# Design review of a nanobody against a Sporosarcina DUF1033 family protein

The starting design is a 120-residue nanobody (VHH) directed at a DUF1033 family protein from an unclassified Sporosarcina.

Target sequence: MYEVVYMKADFEPWWMFEEWREYSVTSKTFTDSQSMQEHLQQLIEEMLPQFDYYEHRKGCFHAFWSDSEKHYCEGCEGDSQIYHGIIVLFNDRPNLS

Starting design: QVQLQESGGGLVQPGGSLRLSCAASGSSLSGHFVGWYRQDPGKGRELVALISHRGYTNYAGSVKGRFTISRDNAKNTVYLEMSSLKPEDTAVYYCNALRRLRGGLYEEFWGQGTQVTVSS

In silico complex, binder last:
Amino acid sequence: MYEVVYMKADFEPWWMFEEWREYSVTSKTFTDSQSMQEHLQQLIEEMLPQFDYYEHRKGCFHAFWSDSEKHYCEGCEGDSQIYHGIIVLFNDRPNLS
Amino acid sequence: QVQLQESGGGLVQPGGSLRLSCAASGSSLSGHFVGWYRQDPGKGRELVALISHRGYTNYAGSVKGRFTISRDNAKNTVYLEMSSLKPEDTAVYYCNALRRLRGGLYEEFWGQGTQVTVSS
Repeated sequence: MYEVVYMKADFEPWWMFEEWREYSVTSKTFTDSQSMQEHLQQLIEEMLPQFDYYEHRKGCFHAFWSDSEKHYCEGCEGDSQIYHGIIVLFNDRPNLS
Repeated sequence: QVQLQESGGGLVQPGGSLRLSCAASGSSLSGHFVGWYRQDPGKGRELVALISHRGYTNYAGSVKGRFTISRDNAKNTVYLEMSSLKPEDTAVYYCNALRRLRGGLYEEFWGQGTQVTVSS
């Protein structure tokens, strides 16, 4: 069972903090890898022109951001960077490649 | 520039406890992600525990439930409370501080390490 999660948080998706699912915005599940990869590719293509920066790691973590999208973080006494993230999971674990 | 100093390592018997400290100077850690890594001789450093600028955490599976990472921004210090220690926890423990600057750039600092030895 594959899952493609879109999330929005002030940390990159590859850190996998315990609270990460609280920042999930949407997700979609797939039984086969090809349908999952077609969805992932479409999502990446839609997001690339919307943001200034993109980084991906380990085949399953994707982060999109722009320097202008920040939110104040009172505990850090400053602004924190907002990331639009995609995580690809297989059986509830990162789909590492 | 941030300078990191680890302390609190030592020799302890199996089942014992230690508290490691990572004190920063030069600038504040309040916007940094801070991690504890450990390294056996001849191996790479492995992540043990990570705490975000907001206090979110992640732990290696081998230490979950036994170790607790925390931060005290007023003291500019991050802690690793280690309990139920096992011989497998023997390693040099390093503190790491990381912050995204702009675009694809990171600011990253390492301490010099503190030895933890768990032996009967």

All structures and binding outcomes here are computational estimates, and none has been measured. Numbering runs sequentially along each chain and follows no antibody scheme.

The binder lays Phe33, Leu50, Tyr56 and Leu98 across an aromatic patch formed by the target's Phe11, Trp15 and Phe17. In CDR2, His53 and Arg54 engage target Asp10, while Thr57 and Asn58 hydrogen-bond to the target's backbone. In CDR3, Arg100 pairs with target Glu12 and Glu55, and the Gly103 backbone bonds to target Trp65 and Asp67. This design is the first baseline.

1. The L50F mutant is predicted to bind the target far worse and is dropped. At this CDR2 position, leucine and phenylalanine both rest against target Trp15 and Phe17, while binder Gly103 loses its hydrogen bond to target Trp65 in the mutant. The ring may fit awkwardly, but the contacts do not explain so large a loss.

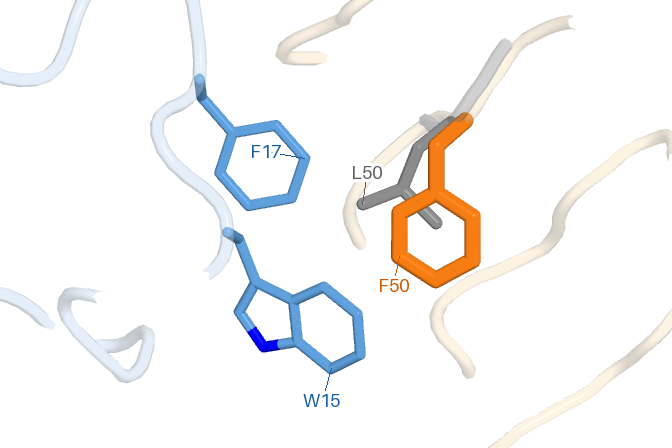
L50F is shown with the old side chain in gray, the new one in orange, and target Trp15 and Phe17 in blue. Throughout, dashed lines are the polar contacts of just the one model drawn; a bond that most other predictions lack is treated as absent in the text.

2. The computed effect of Y56P is to reduce binding sharply, so the baseline stands. In CDR2, Tyr56 lies against target Phe11, Phe17, Glu19 and Tyr23 and hydrogen-bonds to Tyr23. Proline reaches only Phe17, and binder Asn58 and Gly103 also lose contacts. A short ring with no polar tip probably cannot span this surface.

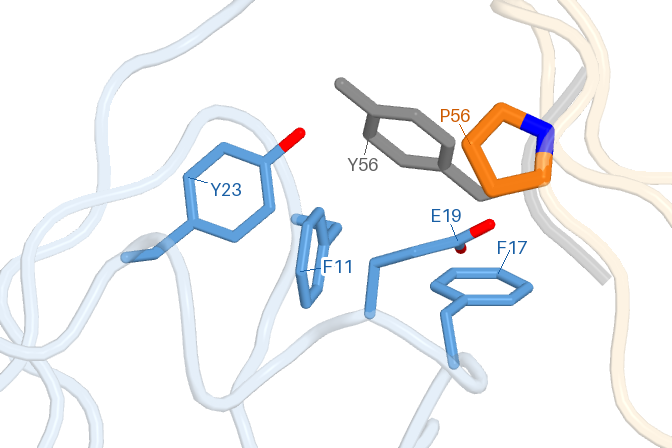
Y56P is shown with target Phe11, Phe17, Glu19 and Tyr23.

3. Against the baseline, G103W lowers predicted affinity and is not kept. Tryptophan gives CDR3 new packing against target Tyr53 and Trp65, but glycine's backbone hydrogen bonds to target Trp65 and Asp67 disappear. The added surface apparently does not make up for them.

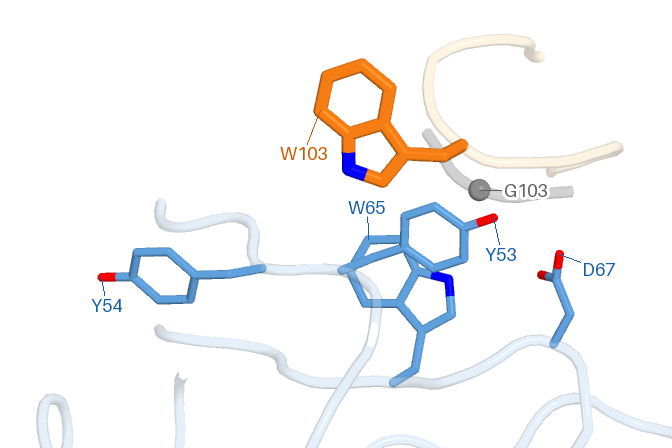
G103W is shown with target Tyr53, Tyr54, Trp65 and Asp67.

4. Carrying L98D, the binder improves in modelled binding and becomes the baseline. This CDR3 residue contacts target Trp15 before and after. Elsewhere, binder Arg100 settles against target Tyr83, while binder Leu50 leaves target Phe17 and binder Gly103 loses its bond to target Trp65. The benefit may come from a small reseating of the loop, since aspartate finds no charged partner on the target.

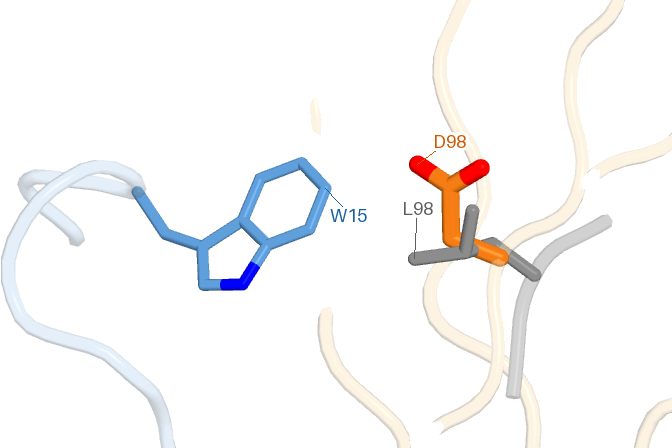
L98D is shown with target Trp15.

5. In the predictions, R102P seems inconsequential for binding, and it is set aside. Arginine and proline both only graze target Asp67, which suggests that this CDR3 side chain contributes little. Binder Arg100 stops packing against target Tyr83 at no evident cost.

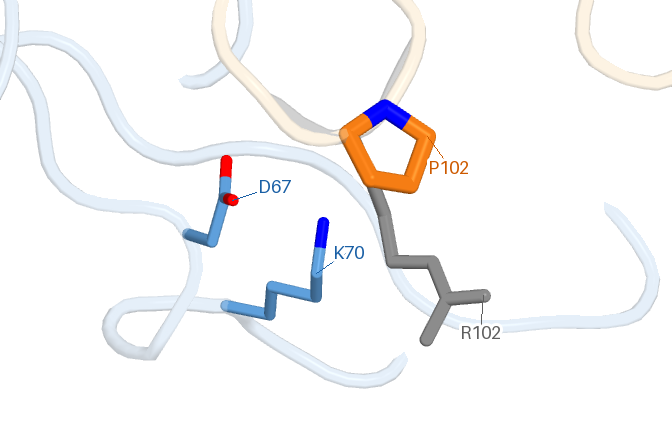
R102P is shown with target Asp67 and Lys70.

6. Incorporating F33I is expected to boost affinity, and the mutation is carried forward. Isoleucine in CDR1 keeps the contacts with target Trp15 and Phe17 but gives up Phe11, and binder His53 gains a hydrogen bond to the backbone of target Asp10. A smaller hydrophobic side chain may let the neighbouring CDR2 sit closer.

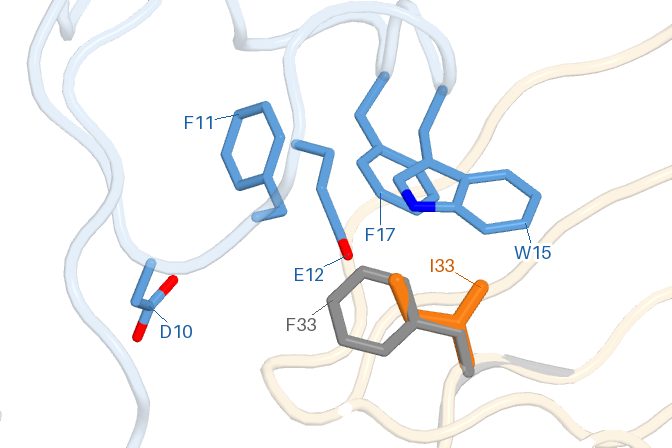
F33I is shown with target Asp10, Phe11, Trp15 and Phe17.

7. The T57G+Y59G+R102F mutant is predicted to bind far worse and is discarded. In CDR2, Thr57's backbone hydrogen bond to target Glu18 goes, as does Tyr59's faint contact there, and binder Tyr56 comes away from target Phe11 and Tyr23. The new Phe102 leans on target Asp67. The flexible glycines plausibly loosen CDR2, though no mutation is isolated here.

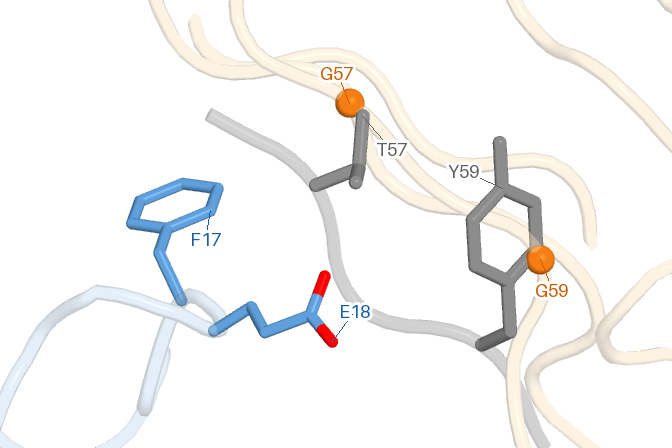
T57G+Y59G is shown with target Phe17 and Glu18.

8. Y106L does essentially nothing to computed binding and is not kept. In CDR3, Tyr106 starts out hydrogen-bonded to target Glu12, but in this baseline it only skims target Glu12, Trp15 and Arg57. Leucine just brushes Arg57, so there appears to be little to lose.

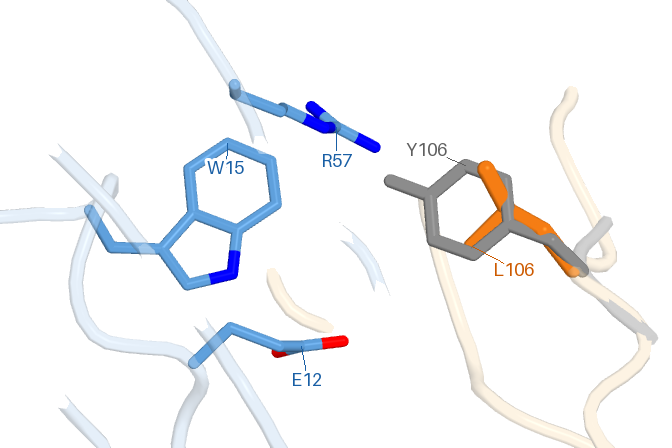
Y106L is shown with target Glu12, Trp15 and Arg57.

9. S30R keeps predicted affinity level with the baseline, which stays in place. Ser30 in CDR1 is by now in only marginal contact with target Cys76, whereas arginine forms a salt bridge with target Glu77. That pairing may do no more than repay the cost of taking both charges from water.

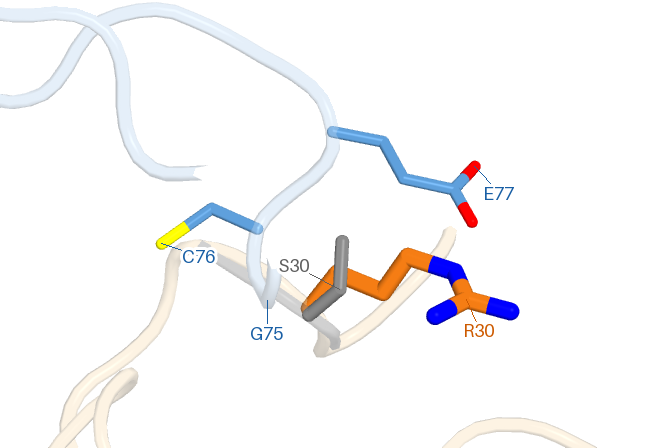
S30R is shown with target Gly75, Cys76 and Glu77.

10. Carrying L29I+L101I+R102P, the binder is unchanged in modelled binding, and the baseline holds. Positions 29 in CDR1 and 101 in CDR3 have no lasting target contact with either side chain, and position 102 stays at the fringe of target Asp67.

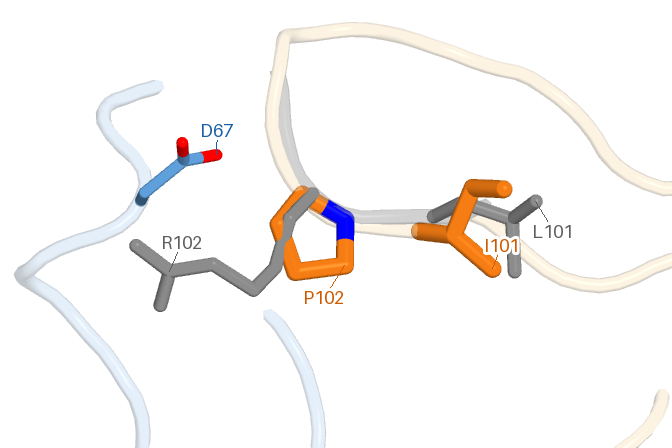
L101I+R102P is shown with target Asp67.

11. S30R+G31A+D98Q appears favorable to predicted binding, and this mutant becomes the baseline. Binder Arg30 pairs with target Glu77 and also packs against it and Cys76, while binder Ala31 lightly meets Cys76, which glycine does not. Binder Gln98 stays on target Trp15, and binder Arg100 gains a hydrogen bond to target Tyr83. S30R alone is neutral, so the gain seems to need at least one of its companions. Alanine may steady CDR1, or glutamine may suit this acidic target better than aspartate.

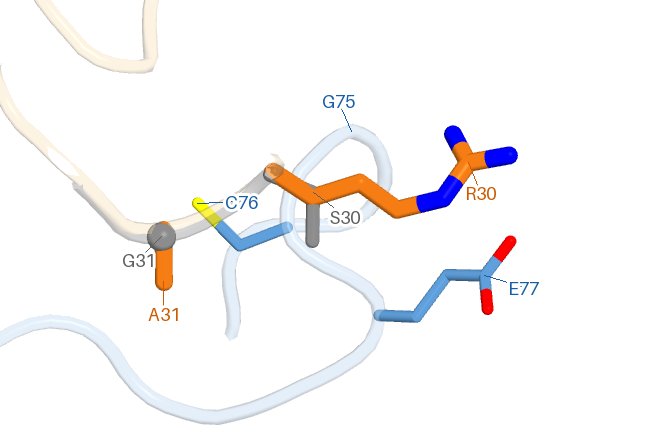
S30R+G31A is shown with target Gly75, Cys76 and Glu77.

12. Incorporating I33W is expected to reduce affinity greatly, so isoleucine stays. Tryptophan adds target Phe11 to the Trp15 and Phe17 contacts, and other contacts form elsewhere. However, the binder loses Arg30's salt bridge to target Glu77, His53's bond to the target Asp10 backbone and Arg100's packing against target Tyr83. The bulky ring probably shifts the binder on the surface.

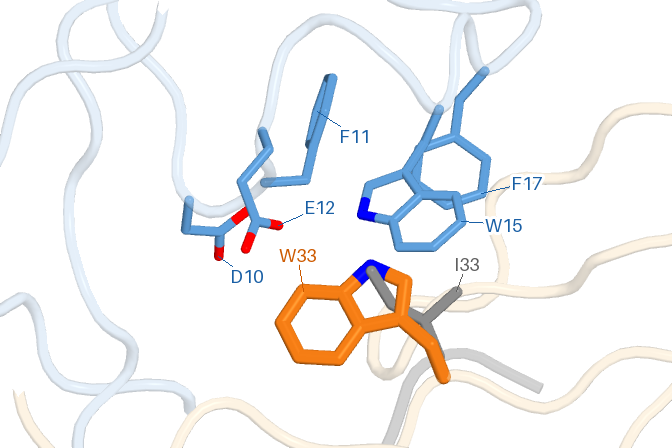
I33W is shown with target Asp10, Phe11, Trp15 and Phe17.

13. The Y56Q mutant is predicted to bind about as well as the baseline and is not adopted. Glutamine no longer packs against target Glu19 and Tyr23, but it still meets target Phe11 and Phe17 and keeps the Tyr23 hydrogen bond. Reach and a polar tip, which proline lacks, seem to matter more than an aromatic ring.

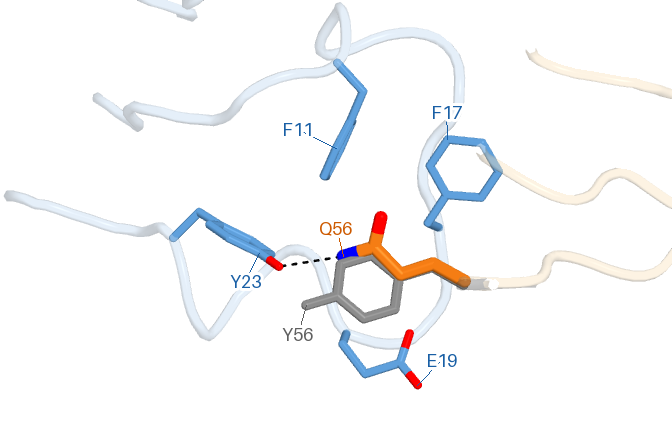
Y56Q is shown with target Phe11, Phe17, Glu19 and Tyr23.

14. The computed effect of Y56R on binding is essentially nil, so tyrosine remains. Arginine gives up target Phe11, forms salt bridges with target Glu19 and Glu22, and preserves the Phe17 contact and the Tyr23 hydrogen bond. That bond again accompanies a tolerated mutation, while the new charge pairs bring no net gain.

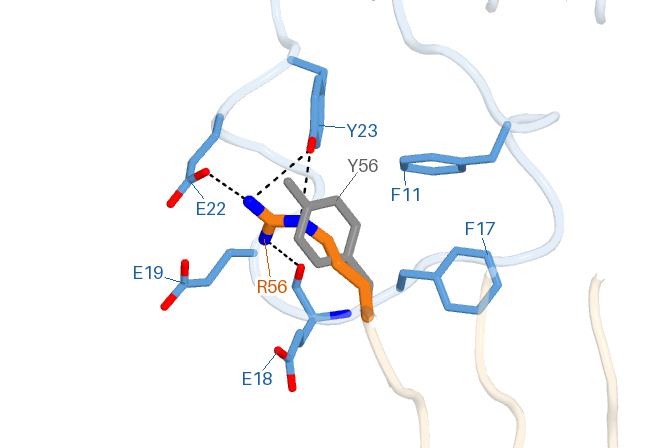
Y56R is shown with target Phe11, Phe17, Glu19, Glu22 and Tyr23.

15. G103F holds predicted affinity at baseline and is left out. Unlike tryptophan, phenylalanine retains the backbone hydrogen bond to target Asp67, and it adds no packing. A large side chain thus seems acceptable here if that bond survives.

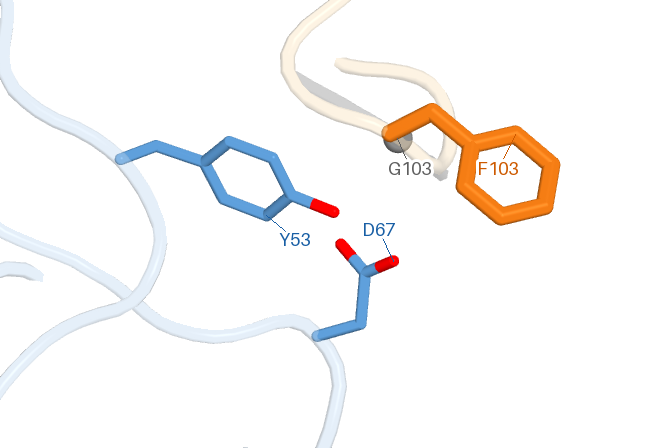
G103F is shown with target Tyr53 and Asp67.

16. Carrying R102P, the current baseline is unchanged in modelled binding, and the mutation is again passed over. Arginine hovers at the edge of target Asp67 and Lys70, and proline keeps only the slight Asp67 contact. The loop apparently tolerates a stiffer backbone without profiting from it.

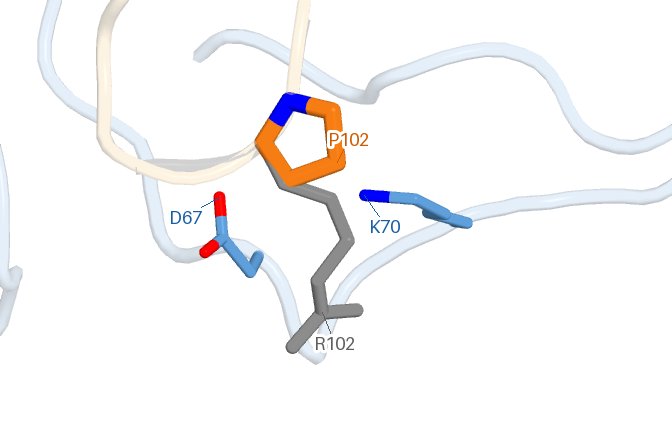
R102P is shown with target Asp67 and Lys70.

17. G103K appears unfavorable to predicted binding and is dropped. Lysine lies along target Tyr53 and Trp65, and the backbone bond to target Asp67 is lost, as with tryptophan. Binder Tyr106 bonds to target Glu12, but binder Arg100 loses its packing against target Tyr83. Side chains that settle on Tyr53 and Trp65 may pull the loop away from Asp67.

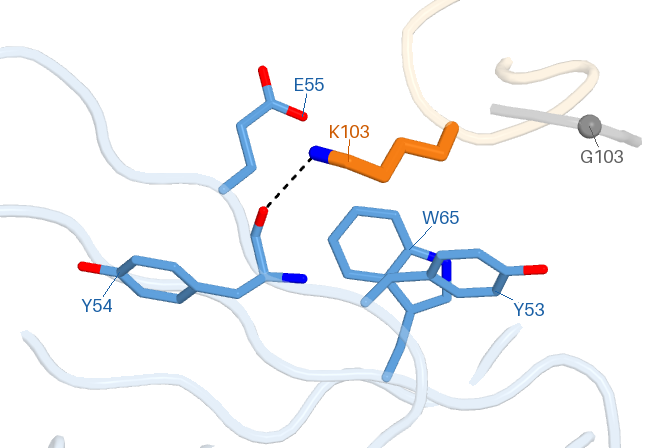
G103K is shown with target Tyr53, Tyr54, Glu55 and Trp65, with the old binder laid onto the new pose.

18. R102K does essentially nothing to computed binding, so arginine is retained. Lysine conserves the charge and the glancing contact with target Asp67, losing only a faint one with target Lys70. This fits a position peripheral to the interface.

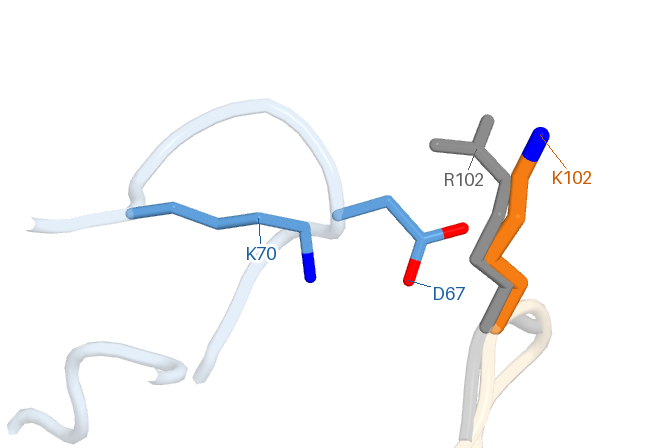
R102K is shown with target Asp67 and Lys70.

19. L50W leaves predicted affinity at baseline and is not kept. Leucine here contacts only target Trp15, whereas tryptophan also reaches target Phe17 and hydrogen-bonds to the Trp15 backbone. Binder Asn58 loses those same interactions, so the exchange may cancel out. Size alone is therefore unlikely to explain L50F, although the baselines differ.

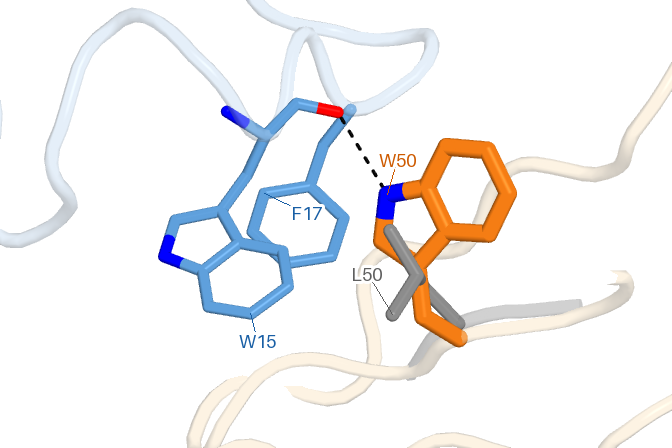
L50W is shown with target Trp15 and Phe17.

The best design overall is mutant 11, which carries S30R+G31A+F33I+L98Q relative to the start. It is predicted to bind far better than the starting design, and its interface is modelled with confidence.

Final design: QVQLQESGGGLVQPGGSLRLSCAASGSSLRAHIVGWYRQDPGKGRELVALISHRGYTNYAGSVKGRFTISRDNAKNTVYLEMSSLKPEDTAVYYCNAQRRLRGGLYEEFWGQGTQVTVSS

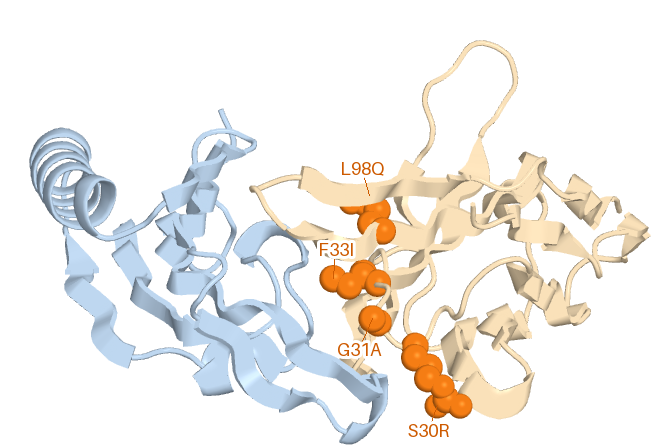
The final complex is shown with the target in pale blue, the binder in pale orange and the side chains that differ from the start as orange spheres.

The predictions favor a binder that covers target Trp15 and Phe17 and secures polar contacts around them. On the binder, that means a compact hydrophobic residue such as isoleucine at 33, leucine or tryptophan at 50, and a polar residue such as glutamine at 98. Position 56 appears to need a side chain that can hydrogen-bond to target Tyr23, as tyrosine, glutamine and arginine do. Binder Arg30, facing target Glu77, is favored in company with Ala31 and Gln98.

The modelled interface also rests on binder His53 and Arg54 at target Asp10, binder Asn58 along the target backbone, and binder Arg100 at target Glu12 and Glu55, though no mutant tests these directly. The backbone hydrogen bonds from binder positions 57 and 103 to target Glu18 and Asp67 look worth preserving, while the mutations at 29, 101, 102 and 106 show no benefit. The predictions disfavor tryptophan at 33, phenylalanine at 50, proline at 56, tryptophan or lysine at 103, and probably glycines at 57 and 59.